The target is a YerC/YecD family TrpR-related protein from Lysobacter niastensis, possibly just one domain of it. The site lies in its C-terminal half, where helices and adjoining loops present small hydrophobic side chains, charged residues and exposed backbone. The binder is a 113-residue nanobody.

Target sequence: MKRRAQEVDAAEDPMGSLAAAFAGLRSTAQIKAFLEDLCTPAELESMTDRWRVVPLLAEGVPYREIHERTAVSVTTIGRVARTLERGAGGYAAAMARHTKRSR

Starting nanobody: QVQLQESGGGLVQPGGSLRLSCAASGTISSINFGGWYRQAPGKERELVASILSNGRTYYAESVEGRFTISRDNVKNTLYLQMNSLKPEDTAMYYCRDIVRDSWGQGTQVTVSS

The predicted pose of the binder on its target:
Amino acid sequence: MKRRAQEVDAAEDPMGSLAAAFAGLRSTAQIKAFLEDLCTPAELESMTDRWRVVPLLAEGVPYREIHERTAVSVTTIGRVARTLERGAGGYAAAMARHTKRSR
Amino acid sequence: QVQLQESGGGLVQPGGSLRLSCAASGTISSINFGGWYRQAPGKERELVASILSNGRTYYAESVEGRFTISRDNVKNTLYLQMNSLKPEDTAMYYCRDIVRDSWGQGTQVTVSS
């Protein structure tokens, strides 16, 4: 008996399995609930801090100004900047996402 | 406040090439994070390519190797070089300033034999 296309076991690709769970959710409310179940409050704060910094860096805002606006540490800002520059491309993709409800 | 105007669309045969331009103007005319999107009839608008201020690019899988996004910071213009065009590339193409969420009005590209 053969698989149809391809079946990825969560034990063989746990990151891919988690990503597929996110991809299966349909709304902001569902994704928020999943994050709240998955993460501690400290983990959520860390992740939302990094996300707040992303569009400011993409706009070209200087690190010191980003720190003043967000209270996010310069070390974290620098790490997000390096991720935008050399990372997997996920931040750029998230910013560029277009939904049918423009505006 | 940025205004975007696309140009360079048209009718082209399969295998042909076109270069789209997106001129930015207004009070703030720099495009720090720019993208090209397309929408074929009856389909959702999709990202084709994007470029960050540091020059890093992203391409949709369907166009990778055939399309090239670039930016001229002196002219405040975003470009899309489209090579090896296929009928499935037929769509209205839109320029976007992604951070400001500002769109141009679009330029039609039609690839037909």
């Amino acid at each position: 008996m053969k698989r149809r296309a391809q079946e990825v076991d969560a034990a063989e690709d746990p990151m891919g399995s988690l990503a597929a769970a996110f991809a299966g959710l349909r709304s902001t409310a569902q994704i928020k609930a999943f994050l709240e179940d998955l993460c501690t409050p400290a983990e959520l704060e860390s992740m939302t801090d990094r996300w707040r910094v992303v569009p400011l860096l993409a706009e070209g805002v200087p690190y010191r100004e980003i720190h003043e606006r967000t209270a996010v540490s310069v070390t974290t800002i620098g790490r997000v900047a390096r991720t935008l520059e050399r990372g997997a491309g996920g931040y750029a993709a998230a910013m560029a996402r277009h939904t049918k409800r423009s505006r | 406040q940025v205004q975007l105007q696309e140009s360079g669309g048209g009718l082209v045969q399969p295998g042909g090439s076109l270069r789209l331009s997106c001129a930015a103007s207004g009070t703030i005319s720099s495009i720090n994070f720019g993208g090209w999107y397309r929408q074929a009839p009856g389909k959702e608008r999709e990202l084709v390519a994007s470029i960050l201020s540091n020059g890093r690019t992203y391409y949709a899988e369907s166009v990778e190797g055939r399309f090239t996004i670039s930016r001229d910071n002196v002219k405040n213009t975003l470009y899309l070089q489209m090579n090896s065009l296929k009928p499935e590339d037929t769509a209205m193409y839109y320029c976007r300033d992604i951070v400001r969420d500002s769109w141009g009005q679009g330029t039609q590209v039609t690839v037909s034999s």

Residues are numbered sequentially along each chain, without an antibody numbering scheme. Every structure and every verdict on binding here comes from computation rather than measurement. Each trial makes one replacement in the baseline, the best design so far.

## Trial 1: V99E

V99E is predicted to weaken binding sharply. The nanobody's V99, in CDR3, rests against the target's A58 and E59, and with glutamate the complex can no longer be modelled reliably. A negative charge beside E59 is a plausible cause.

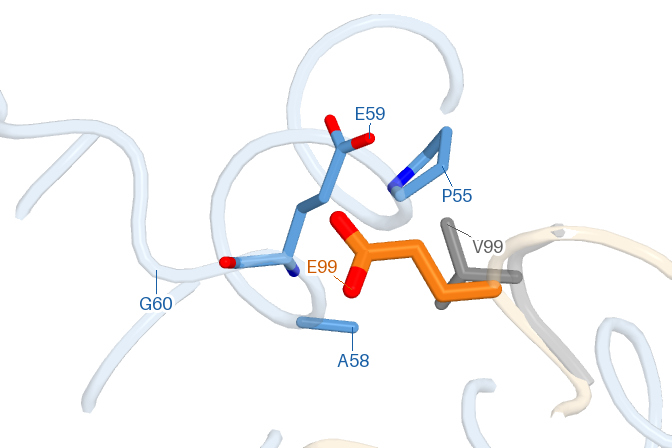
V99E is overlaid on the baseline pose near target A58 and E59, with the old side chain gray, the new one orange and target residues blue. In every panel, a dashed line is a polar contact in that particular model; some don't hold up in repeat predictions, and the text doesn't count them.

## Trial 2: I98V

I98V ranks far lower. This CDR3 isoleucine lies against the target's M95 and A96, whereas the valine variant has no dependable pose. Valine is only one carbon smaller, which suggests that this hydrophobic patch needs isoleucine's full reach.

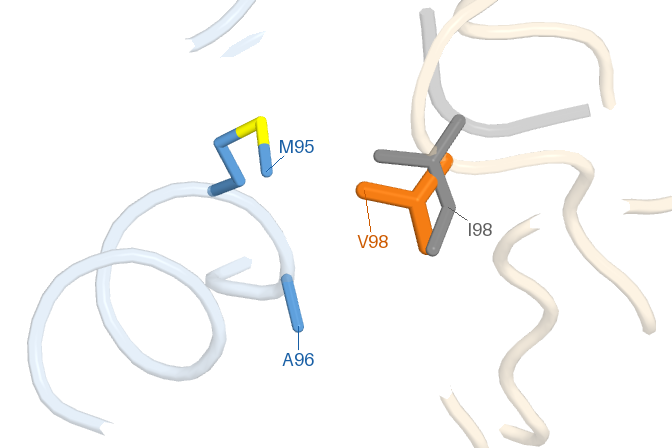
I98V is shown with target M95 and A96.

## Trial 3: R96P

R96P underperforms badly in silico. The nanobody's R96, in CDR3, hydrogen-bonds to the backbone of target A96, and with proline the binding mode becomes uncertain. Proline cannot donate a hydrogen bond and may also distort the loop.

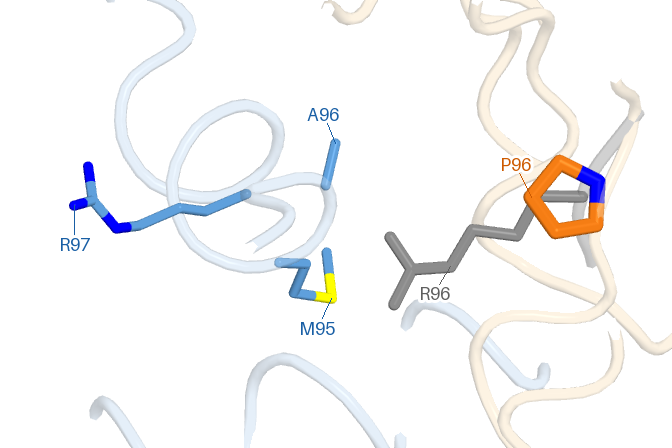
R96P is overlaid on the baseline pose beside target M95, A96 and R97.

## Trial 4: R56L

R56L is predicted to be harmful. From CDR2, R56 hydrogen-bonds to the backbone of the target's L84 and G87 while leaning on E85. Leucine has no polar group to make those bonds, and the variant finds no convincing placement.

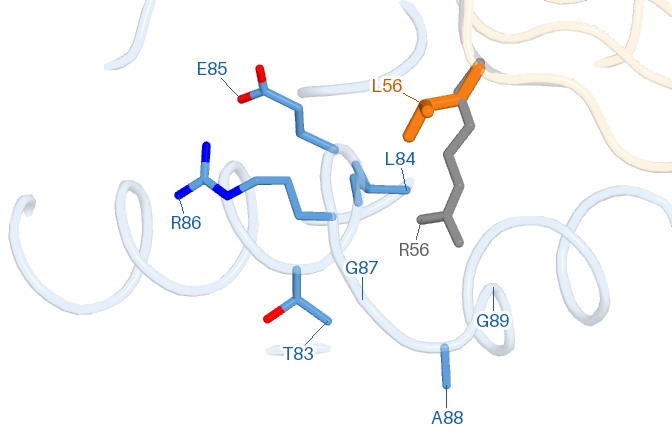
R56L is overlaid on the baseline pose near target L84, E85 and G87.

## Trial 5: R56D

R56D also ranks lower, again without a reliable pose. Aspartate is polar, but it is short, cannot donate arginine's hydrogen bonds to the target backbone, and is likely to repel the target's E85.

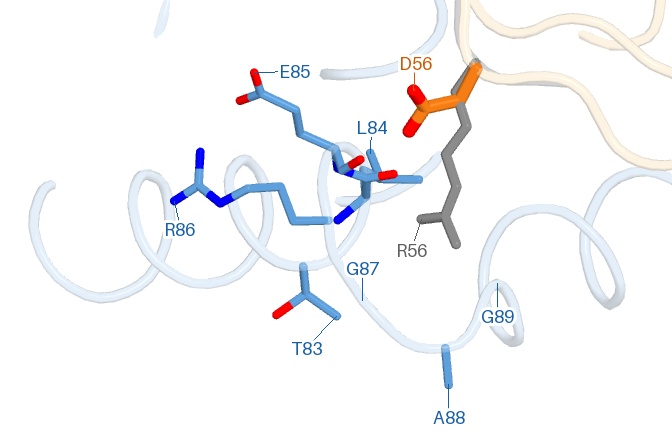
R56D is overlaid on the baseline pose near target L84, E85 and G87.

## Trial 6: R96T

Predicted binding weakens greatly with R96T, and the nanobody's position is left in doubt. Threonine can donate a hydrogen bond, but it is probably too short to replace arginine's link to the backbone of target A96.

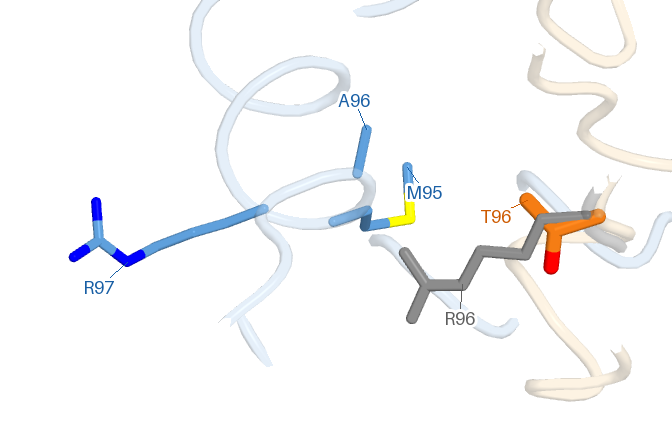
R96T is overlaid on the baseline pose beside target M95, A96 and R97.

## Trial 7: N54R

N54R is predicted to strengthen binding. The CDR2 asparagine only grazes the target's E85, while arginine lies against it and forms a salt bridge. Added length and a complementary charge probably explain the gain, which comes despite lost packing between framework E44 and target K100. N54R joins the baseline.

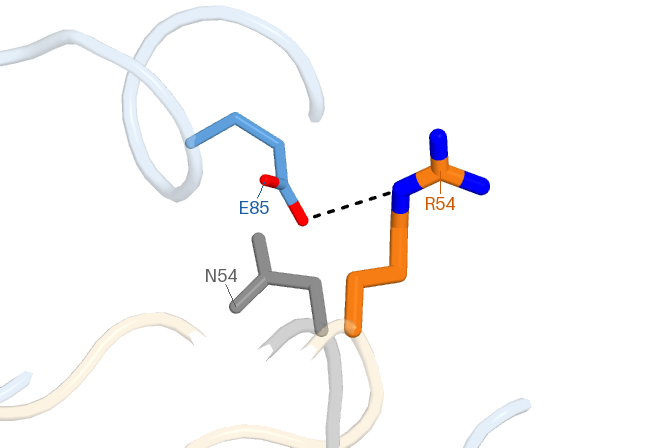
N54R is shown with target E85.

## Trial 8: Y58F

Y58F outperforms the baseline in silico. Both rings sit against the target's G89 and A92 from this CDR2 position, so the contacts do not explain the difference. Removing a hydroxyl may simply suit such a nonpolar surface. F58 is carried forward alongside R54.

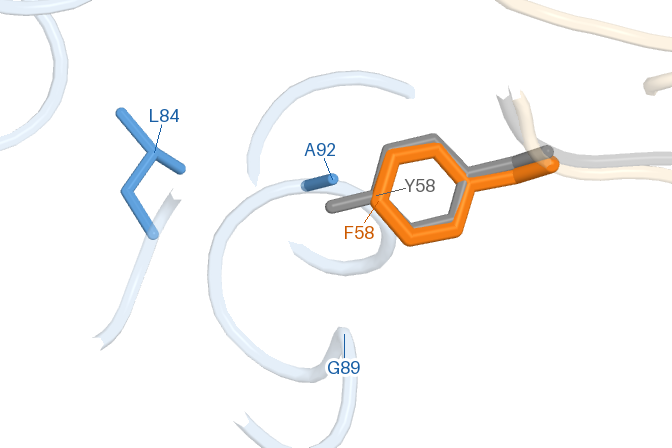
Y58F is shown with target L84, G89 and A92.

## Trial 9: R56F

R56F is predicted to be very harmful, and it yields no trustworthy pose. Phenylalanine has bulk, but it cannot reproduce arginine's hydrogen bonds to the backbone of target L84 and G87.

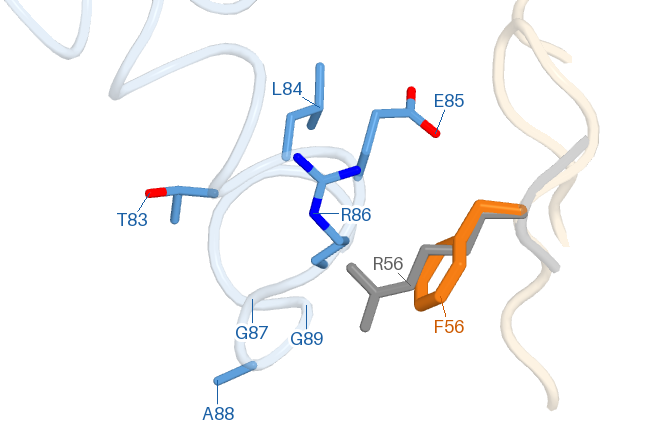
R56F is overlaid on the baseline pose near target L84, E85 and G87.

## Trial 10: R54K

R54K is predicted to be harmless, with no clear gain. In the current baseline, R54 touches the target's E85 without the earlier salt bridge, and lysine does the same. Either long, positive side chain seems adequate, and the baseline keeps arginine.

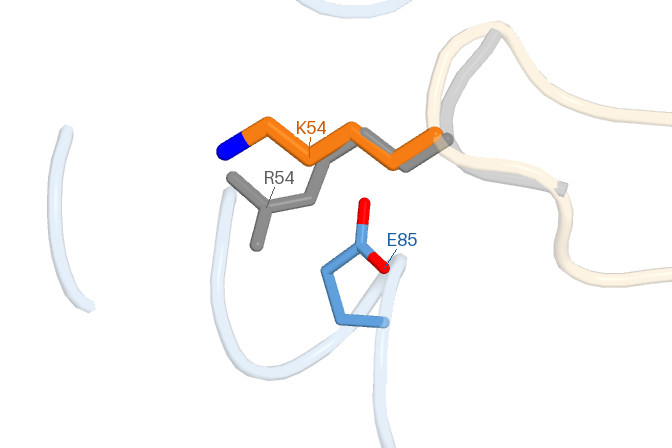
R54K is shown with target E85.

## Trial 11: F58L

With F58L, the design ranks much lower. Phenylalanine spans the target's G89 and A92, but leucine reaches only G89, and the nanobody's N32 also stops packing against target E59. Hydrophobicity alone appears insufficient: a broad, flat ring probably covers these small residues better.

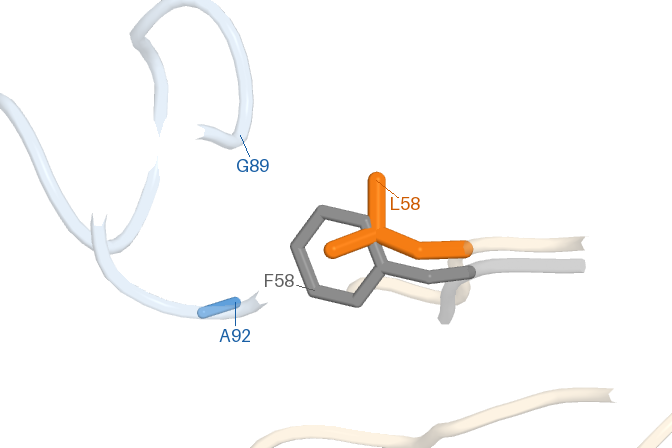
F58L is shown with target G89 and A92.

## Trial 12: R56L

R56L, now made in the baseline carrying R54 and F58, underperforms by a wide margin in silico. Once more there is no credible pose. The improvements nearby apparently cannot make up for arginine's bonds to target L84 and G87.

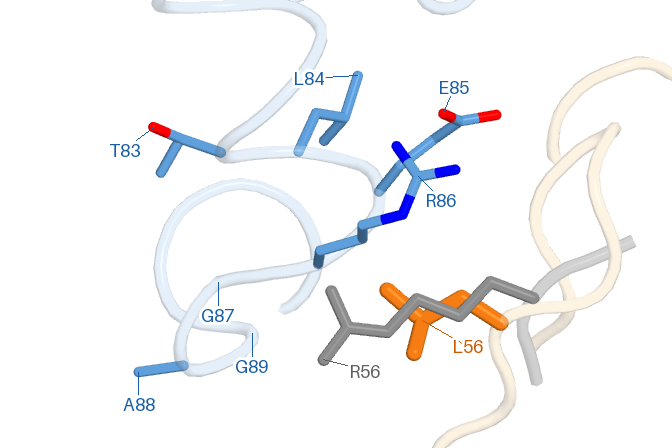
R56L is shown with target L84, E85 and G87.

## Trial 13: S53R

S53R is predicted to be helpful. Serine at this CDR2 position scarcely reaches the target's A58, whereas arginine settles against G60. The longer side chain may be what matters. Its charge could also suit the nearby target E59, though no salt bridge appears. R53 enters the baseline.

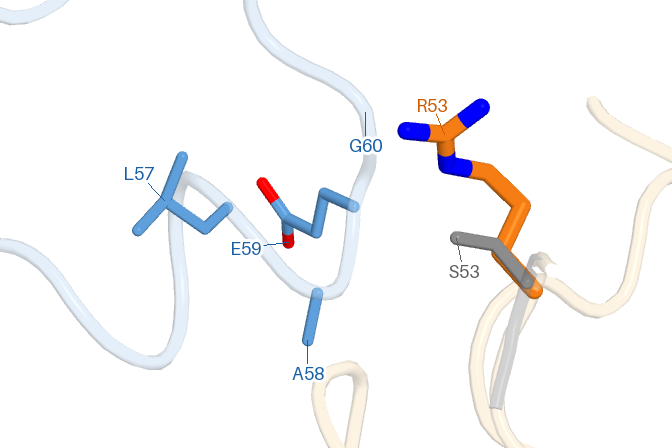
S53R is shown with target A58, E59 and G60.

## Trial 14: R53T

R53T is predicted to weaken binding. Threonine gives up the contact with target G60 and instead hydrogen-bonds to the backbone of target A58. That new bond does not seem to be worth as much as arginine's reach, so R53 stays.

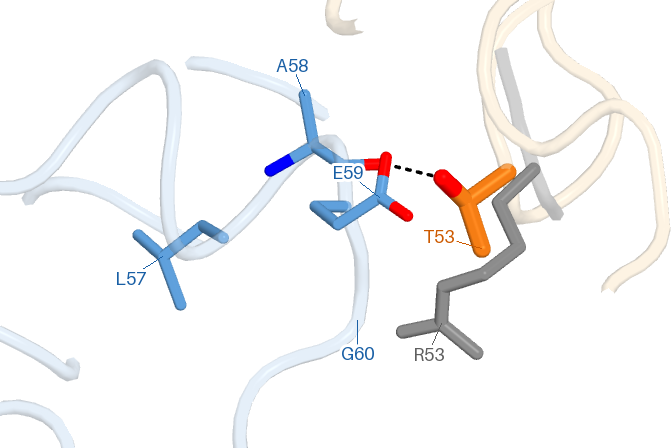
R53T is shown with target A58, E59 and G60.

## Trial 15: N32A

N32A ranks about level with the baseline. In CDR1, N32 touches the target's E59 and hydrogen-bonds to its backbone. Alanine keeps only the packing, and the nanobody's F33 loses contact with target A58. Neither loss seems to matter much, but with nothing gained, N32 is retained.

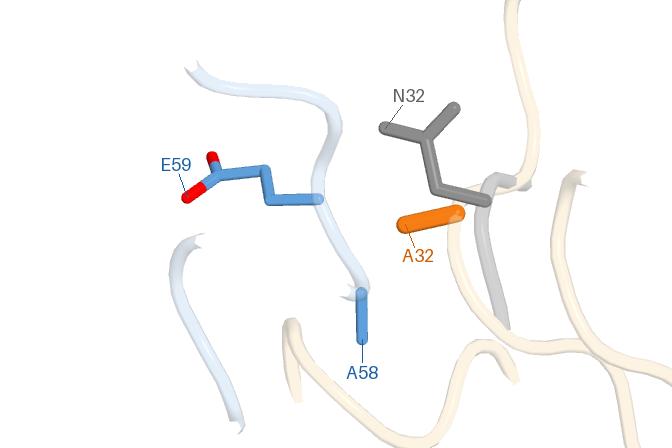
N32A is shown with target A58 and E59.

## Trial 16: R96Y

R96Y falls far below the baseline in silico and cannot be placed with confidence. Tyrosine is long and can donate a hydrogen bond, but it is rigid and uncharged. Together with proline and threonine, it suggests that the contact with target A96 depends on arginine's particular shape or charge.

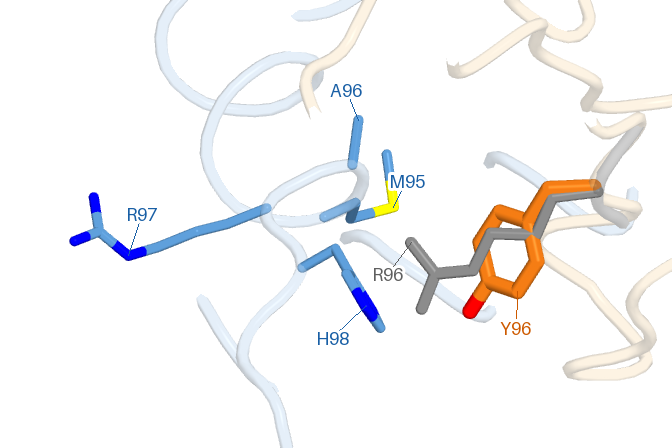
R96Y is overlaid on the baseline pose near target M95, A96 and H98.

## Trial 17: R56Y

For R56Y, the prediction is much weaker binding, with no settled pose. A single hydroxyl on a stiff ring is probably a poor substitute for arginine's guanidinium group, which can engage the backbone of target L84 and G87 together.

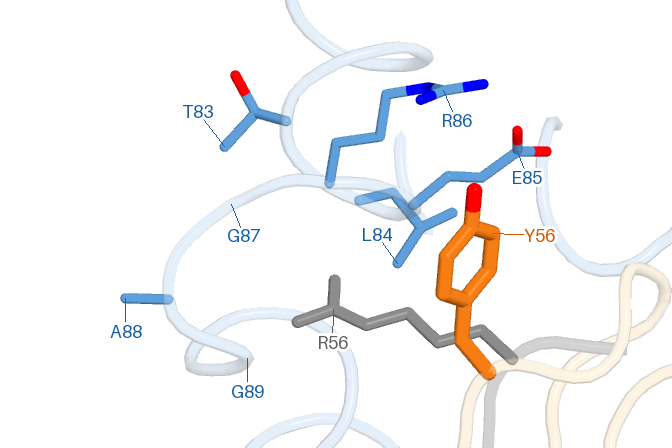
R56Y is shown with target L84, E85 and G87.

## Trial 18: R56G

R56G ranks far lower. Glycine makes a backbone hydrogen bond to the target's E85, and the nanobody's L52 gains contact with that residue, but the bonds to target L84 and G87 are gone. Since removing the side chain also hurts, crowding alone is unlikely to explain the losses at this position.

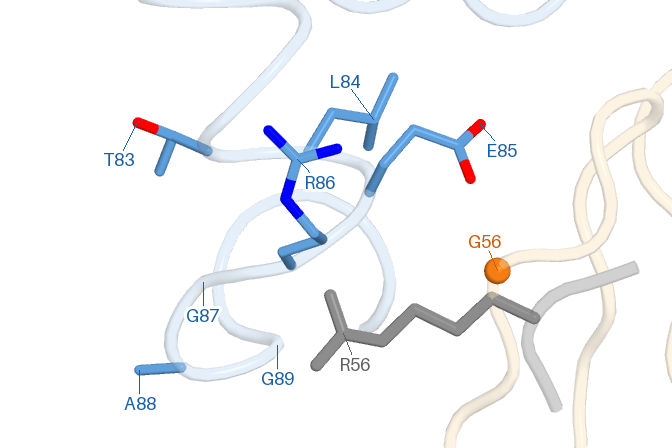
R56G is shown with target L84, E85 and G87.

## The resulting design

The best design overall comes from trial 13 and carries S53R, N54R and Y58F, all in CDR2. It ranks far higher than the starting nanobody, and its interface is predicted with confidence.

Final nanobody: QVQLQESGGGLVQPGGSLRLSCAASGTISSINFGGWYRQAPGKERELVASILRRGRTFYAESVEGRFTISRDNVKNTLYLQMNSLKPEDTAMYYCRDIVRDSWGQGTQVTVSS

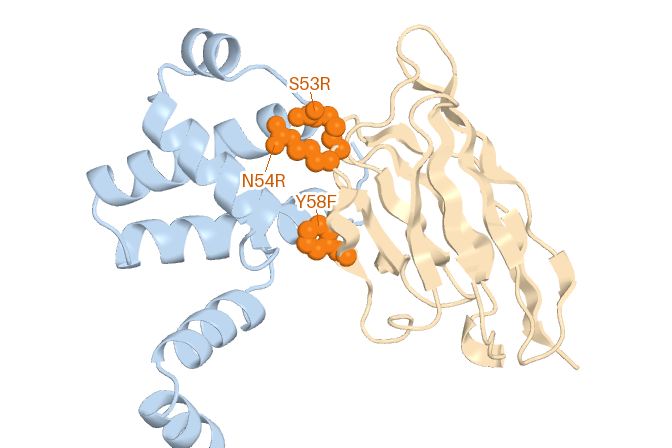
The final complex is shown with the target pale blue, the binder pale orange and the side chains that differ from the start as orange spheres.

## What this target wants

The predictions favor two arginines that bond to target backbone: the nanobody's R56 at L84 and G87, and its R96 at A96. Every replacement tried at either position ranks lower.

They also favor well-fitted hydrophobic side chains. Nanobody position 58 prefers phenylalanine over target G89 and A92, position 98 prefers isoleucine against target M95 and A96, and position 99 does better with valine than glutamate beside target E59. Long, positive side chains suit the rest of the CDR2 edge, with arginine at 53 against target G60 and arginine or lysine at 54 against target E85. Position 32 tolerates alanine.

The model also places the nanobody's Y37, R45 and W103 against target H98, its F33 and L47 on the hydrophobic patch, and its D101 in a salt bridge with target R101, though none of these is tested.

The predictions argue against putting acidic residues near the target's E59 or E85, trimming the hydrophobic side chains at nanobody positions 58 and 98 to leucine and valine respectively, or trading a long arginine for a short residue just because it offers a hydrogen bond.